The target was a bacterial GAF domain-containing protein.

Target sequence: MDEKDPVANAANLCALLFDSLEDVNWIGIYFLKEGELVVGPFQGKPACVRIAMGAGVCGTAARRREPLRVSDVHEFDGHIACDPISRSELVVPLLCADQLVGVLDFDSPLPGRFSAADEDGAVAVARVYCEAIS

Starting binder sequence: SLNINRNFTAALFIFQNYRRGLTEKAEEYFEMFKEGKFKEMAKSVEEEILDKVPEKVKEYFEKFKKKVEELEKEQ

Predicted complex (target, then binder):
């Protein structure tokens, strides 16, 4: 029987993706807790601990309940610079049975790092996460 | 031995198929994942995509294959 714990699954997922993807400086999951995003398991340097709904790329993707792919974070209104070396970002919501449980966040030091194909892949990973913890 | 999580290694294979523009293959793997068909997925990965993925992904595949084999023996 496979592991179903949300934190354990998030930790291994982020570690595997970080080890497998080139040109990514941070991968992590923020869990939705009491109306805000709180940092969960991640790989990379220390990050913002709490992000308000609607704030930054993560908060915007969470509020919209949609993936958000930003080619240059310096051009994103309201960007929260948790790590100043990050230039592009991909965030996908974790929608488990239509419930927002958090977001999966990818940062890169390269502008334009994440393609539409990367976004599709990240959405599929989010679907796997939601199935794994159900 | 590494106690690798089959779910997230499977997710990695699905991700690789999307990155290669193989949307139909990726959805097939997602259906295999949902049905617990990890042995079938391992065979397909080895035969159809393994030579075209990054080296680190190949390393994770070997661990995945071993884990699938171990769980089959325990049944």
């Amino acid at each position: 029987m496979d592991e179903k714990d949300p934190v354990a699954n998030a930790a291994n997922l982020c570690a595997l993706l970080f080890d497998s993807l080139e040109d990514v400086n941070w991968i992590g999951i923020y869990f939705l807790k009491e109306g805000e995003l709180v940092v969960g398991p991640f790989q990379g340097k220390p990050a913002c601990v709490r992000i308000a709904m609607g704030a930054g790329v993560c908060g915007t993707a969470a509020r919209r309940r949609e993936p958000l792919r930003v080619s240059d974070v310096h051009e994103f209104d309201g960007h929260i610079a948790c790590d100043p070396i990050s230039r592009s970002e991909l965030v996908v919501p974790l929608l488990c049975a239509d419930q927002l449980v958090g977001v999966l966040d990818f940062d890169s030091p390269l502008p334009g790092r994440f393609s539409a194909a990367d976004e599709d892949g990240a959405v599929a990973v989010a679907r796997v996460y939601c199935e794994a913890i159900s | 031995s590494l106690n690798i999580n089959r779910n997230f290694t499977a997710a990695l294979f699905i991700f690789q198929n999307y990155r290669r523009g193989l949307t139909e293959k990726a959805e097939e793997y997602f259906e295999m994942f949902k049905e617990g068909k990890f042995k079938e997925m391992a065979k397909s990965v080895e035969e159809e995509i393994l030579d075209k993925v990054p080296e680190k992904v190949k390393e994770y595949f070997e661990k995945f294959k071993k884990k699938v084999e171990e769980l089959e023996k325990e049944q």

All structures and effects on binding described here were computed, and none was measured by experiment.

## Mutant 1

The binder received Phe8→Tyr + Leu12→Trp, both in its first helix. Phe8 had rested against target Asn9 and Leu13, and Leu12 against target Leu16 and Ser20. With both substitutions in place, the binder was predicted to fall far short of the starting design, which remained the template. Tyr8 met target Asn12, Leu13 and Leu16, while Trp12 added a hydrogen bond to Ser20. The larger rings may have crowded this surface.

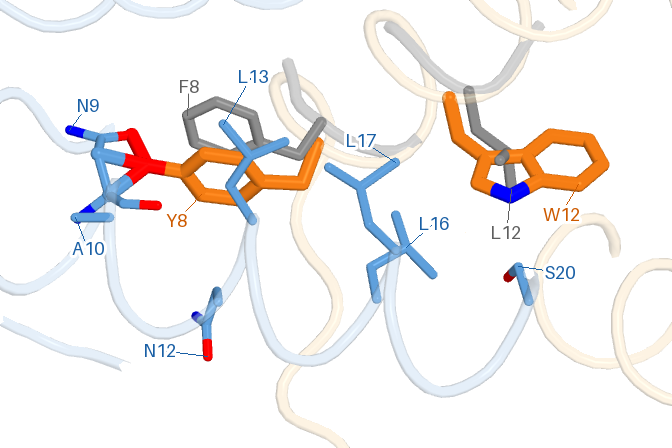
Phe8→Tyr + Leu12→Trp near target Leu13, Leu16 and Ser20, with old side chains gray, new ones orange and target residues blue. Only one of the repeated predictions is pictured each time, with dashes for its possible hydrogen bonds; the description keeps to bonds found in a majority of the models.

## Mutant 2

In Phe8→Asn + Thr23→Lys, the ring beside target Asn9 and Leu13 was replaced, as was a second-helix threonine with no stable target contact. The pair greatly helped predicted binding, and this mutant became the template. Asn8 lay against target Asn12 and Leu13, and binder Ala11 and Phe33 gained contacts with target Val125 and Ala132, respectively. A small amide may have let the helix settle better, although Lys23, still out of contact, could have contributed indirectly.

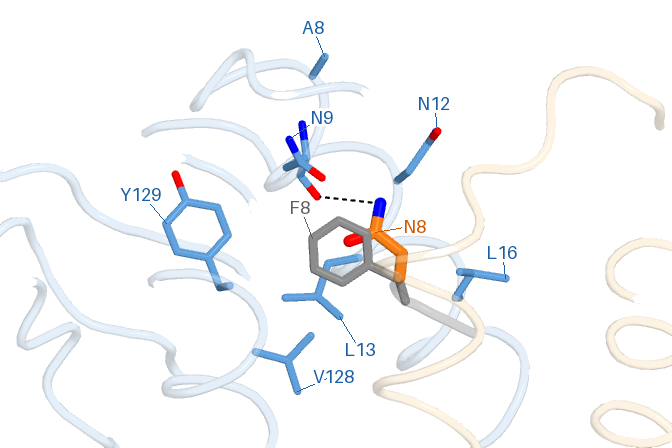
Phe8→Asn near target Asn9, Asn12 and Leu13.

## Mutant 3

Leu12→Ala + Arg19→Leu removed a leucine that grazed target Leu17 and Ser20, and an arginine that touched target Leu21 and formed a salt bridge with Asp118. The modelled interaction lost much of its strength. No reliable bound arrangement emerged, so the separate costs of shortening one side chain and removing the other's charge were unclear.

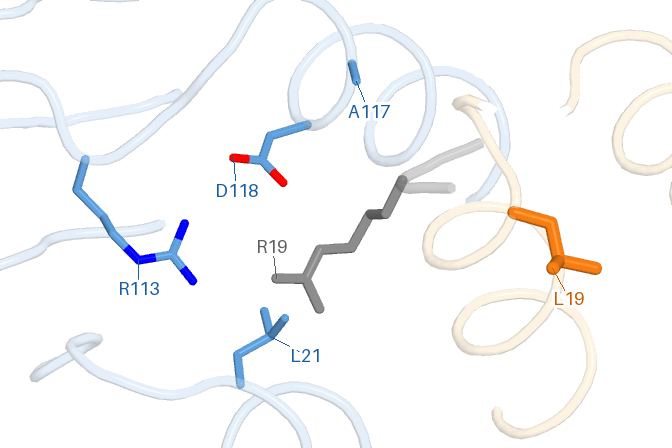
Arg19→Leu near target Leu21, Arg113 and Asp118, with the mutant superimposed on the template's pose.

## Mutant 4

Ala11→Tyr enlarged a first-helix residue that sat against target Val125 and Val128. Once it was introduced, the design became a much weaker predicted binder. Tyr11 reached target Leu13 and Tyr129 and hydrogen-bonded to Asn9, but binder Asn5, Asn7 and Asn8 each lost a contact. The ring probably displaced its neighbours at a site suited to a methyl group.

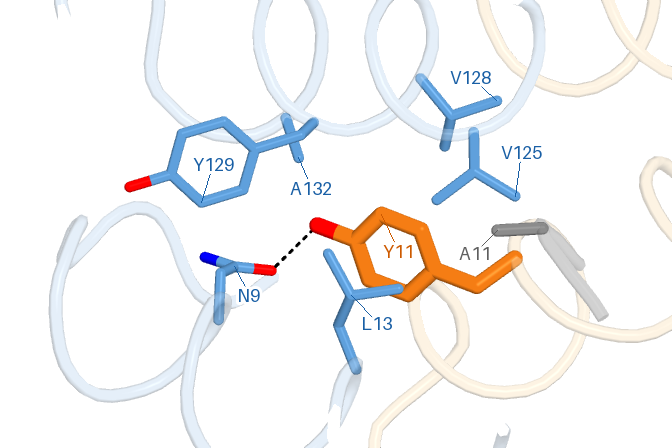
Ala11→Tyr among target Asn9, Leu13, Val125, Val128 and Tyr129.

## Mutant 5

Leu12→Phe changed only the leucine skimming target Leu17 and Ser20. It sharply reduced predicted affinity. Phe12 pressed against Ser20, while binder Asn8 parted from target Asn12, and binder Phe33 from target Ala132. As the tryptophan mutant had hinted, an aromatic ring seemed to fit poorly here.

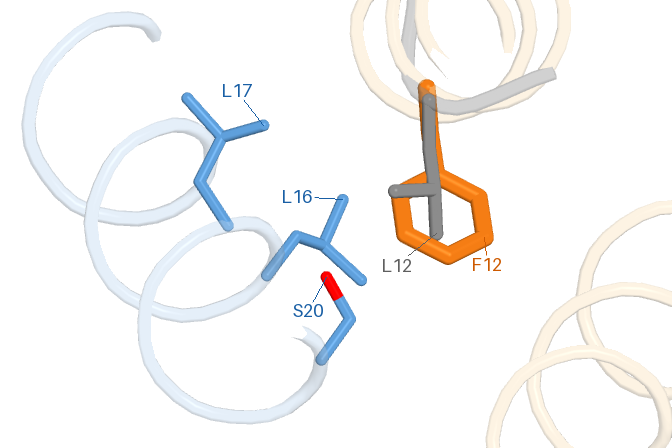
Leu12→Phe beside target Leu16, Leu17 and Ser20.

## Mutant 6

Phe15→Gln + Phe30→Trp altered two aromatic residues. Phe15, in the first helix, lay among target Leu17, Leu21, Asp118, Gly121, Ala122 and Val125, and Phe30, in the second, covered target Arg127 and Val128. The mutant was predicted to underperform the template badly. The binder shifted, neither new residue held a contact, and binder Lys56 lost its salt bridge to target Asp19. A polar glutamine was probably ill suited to the largely nonpolar hollow, though the tryptophan may have shared the blame.

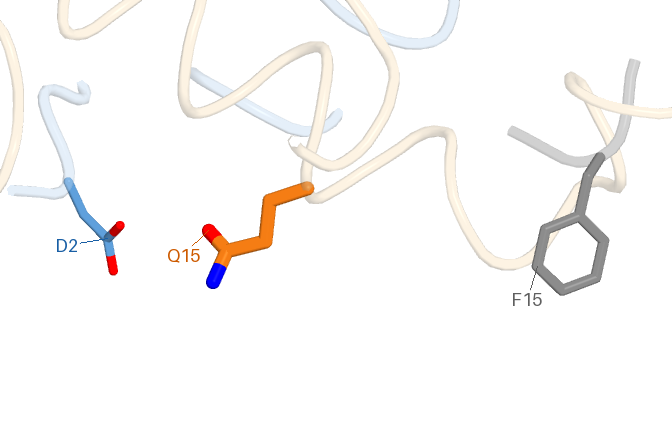
Phe15→Gln with target Asp2, the template being superimposed on the mutant's pose.

## Mutant 7

Ile4→Leu affected a residue in the binder's N-terminal loop that just brushed target Leu16. It made no clear difference to predicted binding and was not kept. Leucine brushed the same residue, consistent with an exchange of similar side chains at the rim.

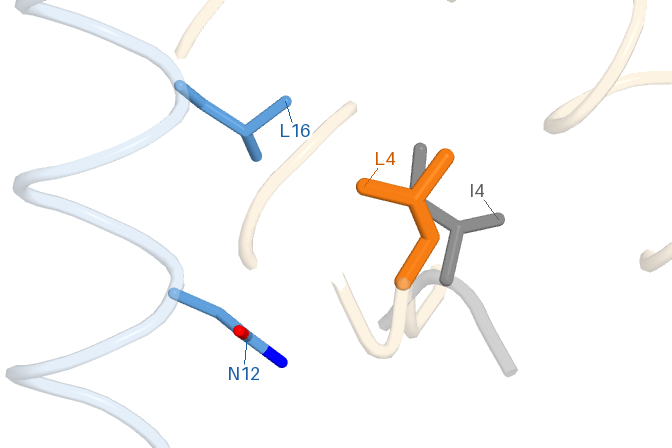
Ile4→Leu near target Asn12 and Leu16.

## Mutant 8

Glu74→Asp shortened a fourth-helix residue with no lasting target contact. The modelled interaction kept about the same strength, and the template stood. Aspartate preserved the charge and likewise stayed clear of the target.

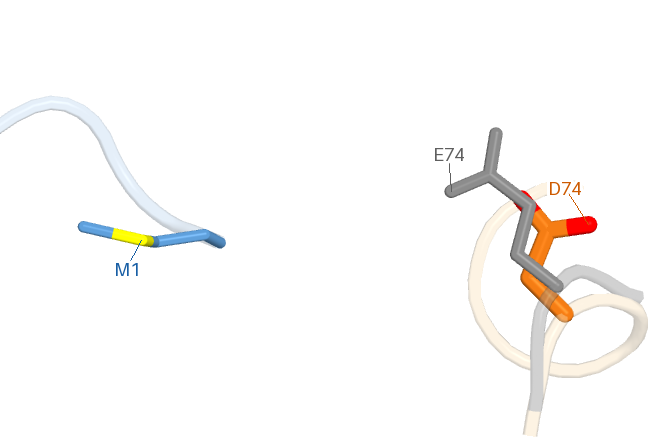
Glu74→Asp shown with target Met1.

## Mutant 9

Asn8→His + Glu27→Asp replaced the amide against target Asn12 and Leu13, and a second-helix glutamate without stable target contacts in this template. The design became a far weaker predicted binder. His8 hydrogen-bonded to target Asn9, but binder Asn5 lost its own bond to that residue, and the two contacts gained by binder Ala11 and Phe33 in mutant 2 disappeared. Asp27 remained out of contact. Position 8 again seemed to disfavor a ring, although it was never changed alone.

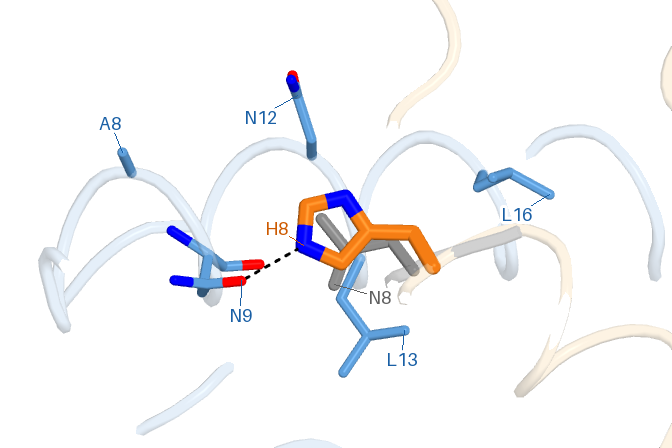
Asn8→His beside target Asn9, Asn12 and Leu13.

## Mutant 10

Ile4→Val + Arg19→Gln trimmed the loop residue near target Leu16 and replaced the arginine that paired with target Asp118 but also lay near the like-charged Arg113. The combination was about neutral for predicted affinity and was set aside. Val4 made no stable contact, and Gln19 hydrogen-bonded to Asp118. That bond, with relief from repulsion, may have offset the lost salt bridge.

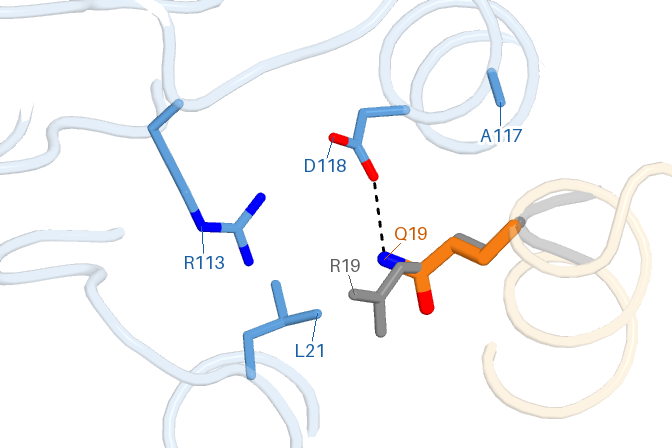
Arg19→Gln near target Leu21, Arg113 and Asp118.

## Mutant 11

Asn7→Asp + Tyr18→His changed two first-helix residues: Asn7 touched target Asp2 and Ala132, and Tyr18 lay over target Asp120, Gly121 and Ala124. The mutant was predicted to roughly match the template, which was retained. Asp7 made a backbone hydrogen bond with Asp2 despite their like charges, and His18 still covered Asp120 and Gly121. Both sites appeared somewhat tolerant.

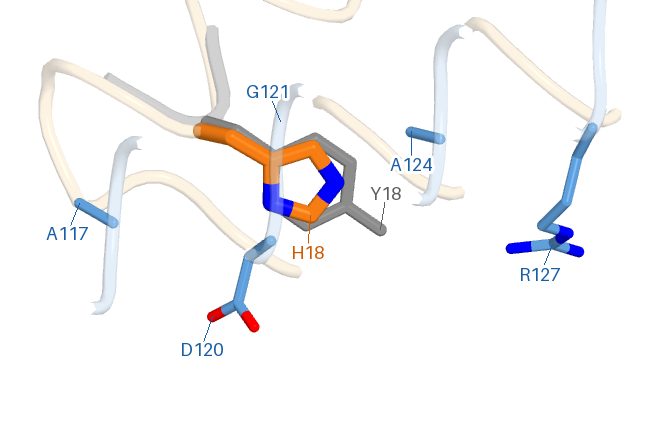
Tyr18→His over target Asp120, Gly121 and Ala124.

## Mutant 12

Asn5→Lys replaced a loop residue that hydrogen-bonded to target Asn9. It hurt predicted binding. Lys5 found no steady partner, suggesting that the short amide had helped tether the loop in a way the long, flexible amine could not.

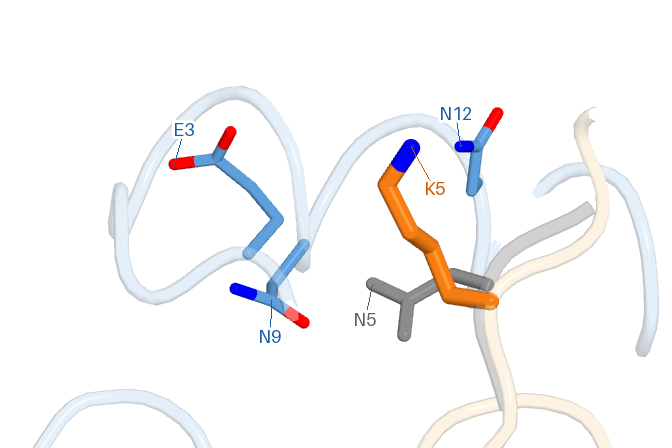
Asn5→Lys near target Glu3, Asn9 and Asn12.

## Mutant 13

Arg6→Gln removed a first-helix charge that formed a salt bridge with target Asp2. The modelled interaction held its strength, and the template was unchanged. Binder Gln6 and Asn7 both made backbone hydrogen bonds with Asp2, which may have compensated.

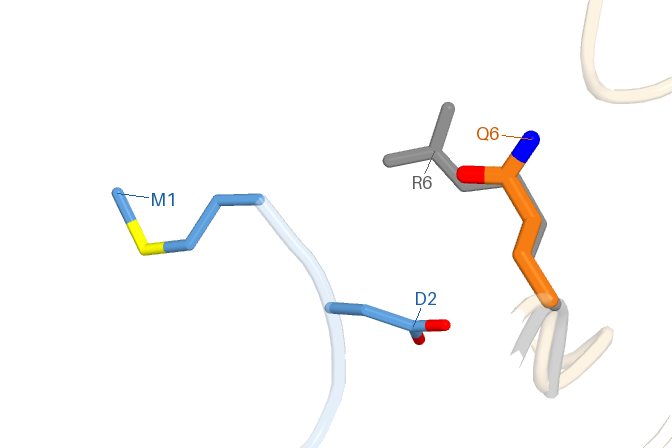
Arg6→Gln beside target Met1 and Asp2.

## Mutant 14

Thr9→Tyr enlarged a first-helix residue that scarcely reached target Leu16. The design became a tighter predicted binder and took over as the template. Tyr9 packed against Leu16, probably covering nonpolar surface that threonine had been too short to bury.

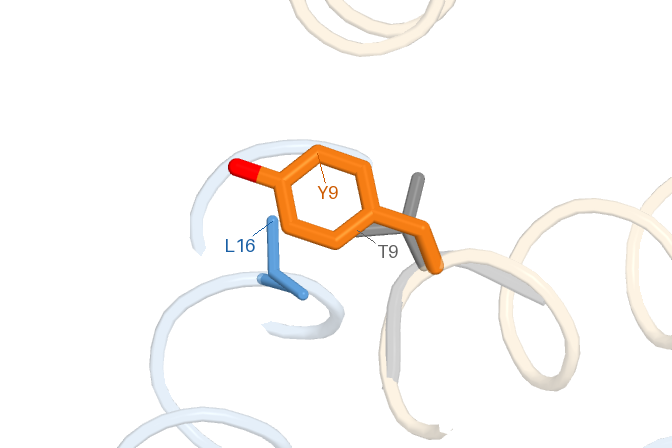
Thr9→Tyr beside target Leu16.

## Mutant 15

Phe15→Ile + Val57→His replaced the ring against target Leu21, Gly121, Ala122 and Val125, and a fourth-helix valine that grazed target Ser20. Predicted affinity dropped steeply. Ile15 kept only Gly121 and Val125, while His57 leaned on Ser20. Together with the glutamine mutant, this suggested that the hollow needed phenylalanine's size as well as its hydrophobicity, though neither test isolated position 15.

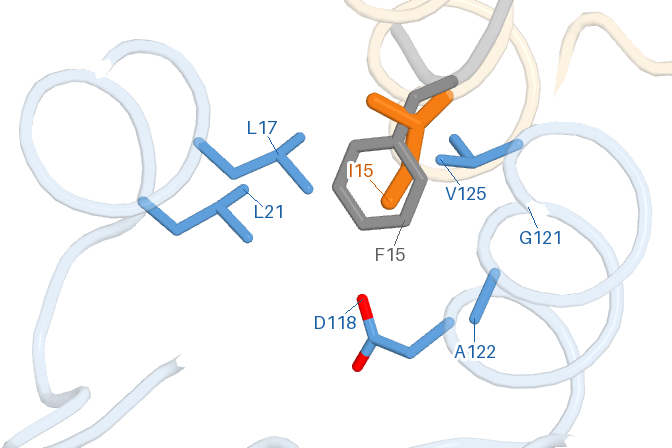
Phe15→Ile among target Leu21, Gly121, Ala122 and Val125.

## Mutant 16

Ile14→Leu + Lys34→Phe altered a first-helix residue in slight contact with target Ala124 and Val128, and a second-helix lysine that had no stable partner in this template. The mutant was predicted to trail the template by a wide margin. Leu14 grazed only Val128, and Phe34 lay against target Glu131. A nonpolar ring may have been a poor neighbour for that carboxylate.

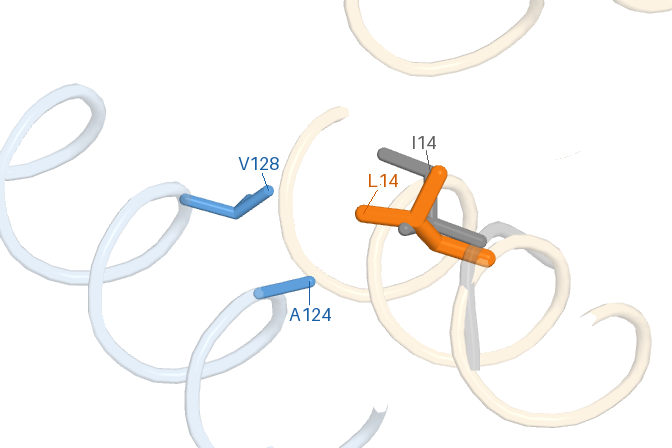
Ile14→Leu near target Ala124 and Val128.

## Mutant 17

Asn3→Leu + Lys34→Phe paired the same lysine substitution with one in the N-terminal loop, where Asn3 also lacked a steady target contact. The pair hurt predicted binding. Leu3 stayed out of contact and Phe34 again met target Glu131. New contacts from binder Ile4 to target Asn12 and Leu16 may have softened the loss.

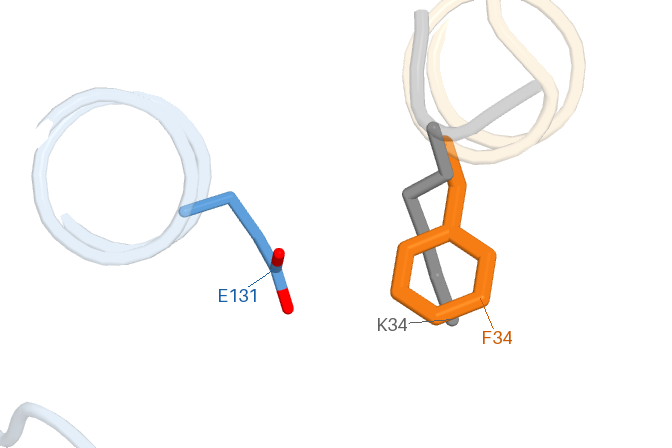
Lys34→Phe beside target Glu131.

## Mutant 18

Ile4→Gln + Lys34→Phe changed two residues that, in this template, did not consistently touch the target. The modelled interaction weakened greatly. Gln4 brushed target Asp2 and Glu3, and Phe34 once more rested on target Glu131. Common to three weaker mutants, Phe34 was the likely cause, perhaps because it removed a positive charge near the glutamate, but it was never tested alone.

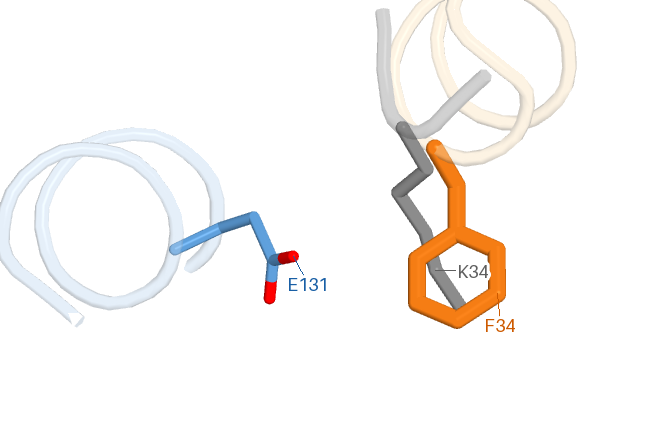
Lys34→Phe next to target Glu131.

## Mutant 19

Phe30→Glu put a charge in place of the ring covering target Arg127, Val128 and Glu131. The design became a weaker predicted binder. Glu30 formed a salt bridge with Arg127 but gave up the ring's packing, and an exposed ion pair apparently could not repay that loss.

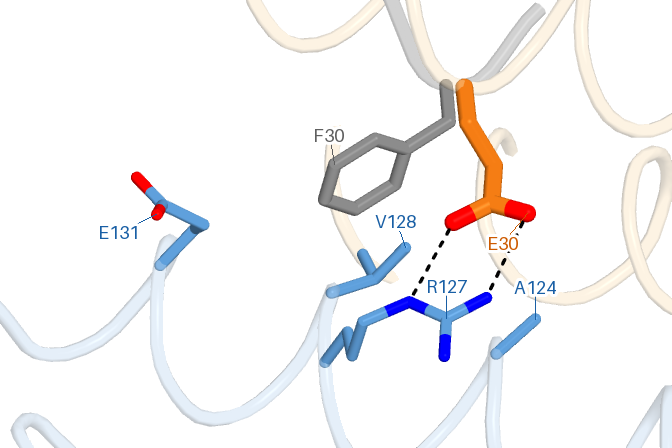
Phe30→Glu near target Arg127, Val128 and Glu131.

## The resulting design

The best design was mutant 14, which carried Phe8→Asn + Thr9→Tyr + Thr23→Lys. Its interface was modelled with confidence, and it was predicted to bind far better than the starting design.

Its sequence was: SLNINRNNYAALFIFQNYRRGLKEKAEEYFEMFKEGKFKEMAKSVEEEILDKVPEKVKEYFEKFKKKVEELEKEQ

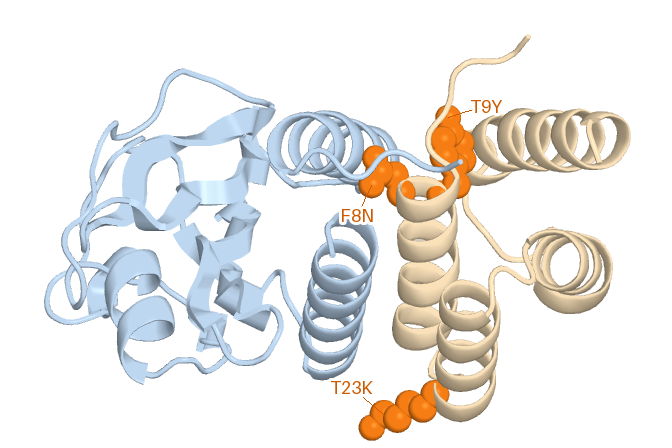
The whole complex, with the target pale blue, the binder pale orange and the side chains that differ from the start as orange spheres.

The predictions favored an interface carried mainly by the binder's first helix: a small amide at position 8 against target Asn12 and Leu13, tyrosine at 9 on target Leu16, alanine at 11 against target Val125 and Val128, leucine at 12, and phenylalanine at 15 between target Leu21 and Val125. Binder Phe30 supplied useful packing over target Val128, and binder Asn5 a hydrogen bond to target Asn9. Binder Phe33 on target Val128, and binder Lys56 and Tyr60 at target Asp19, also took part but were never varied. The salt bridges from binder positions 6 and 19 appeared replaceable by glutamine hydrogen bonds.

The predictions argued against aromatic rings at binder positions 11 and 12 and against glutamate at 30. Less certainly, they disfavored rings at 8 and 34 and smaller side chains at 15. Extra bulk was favored where it reached target Leu16 from position 9, but not where it disturbed neighbouring contacts.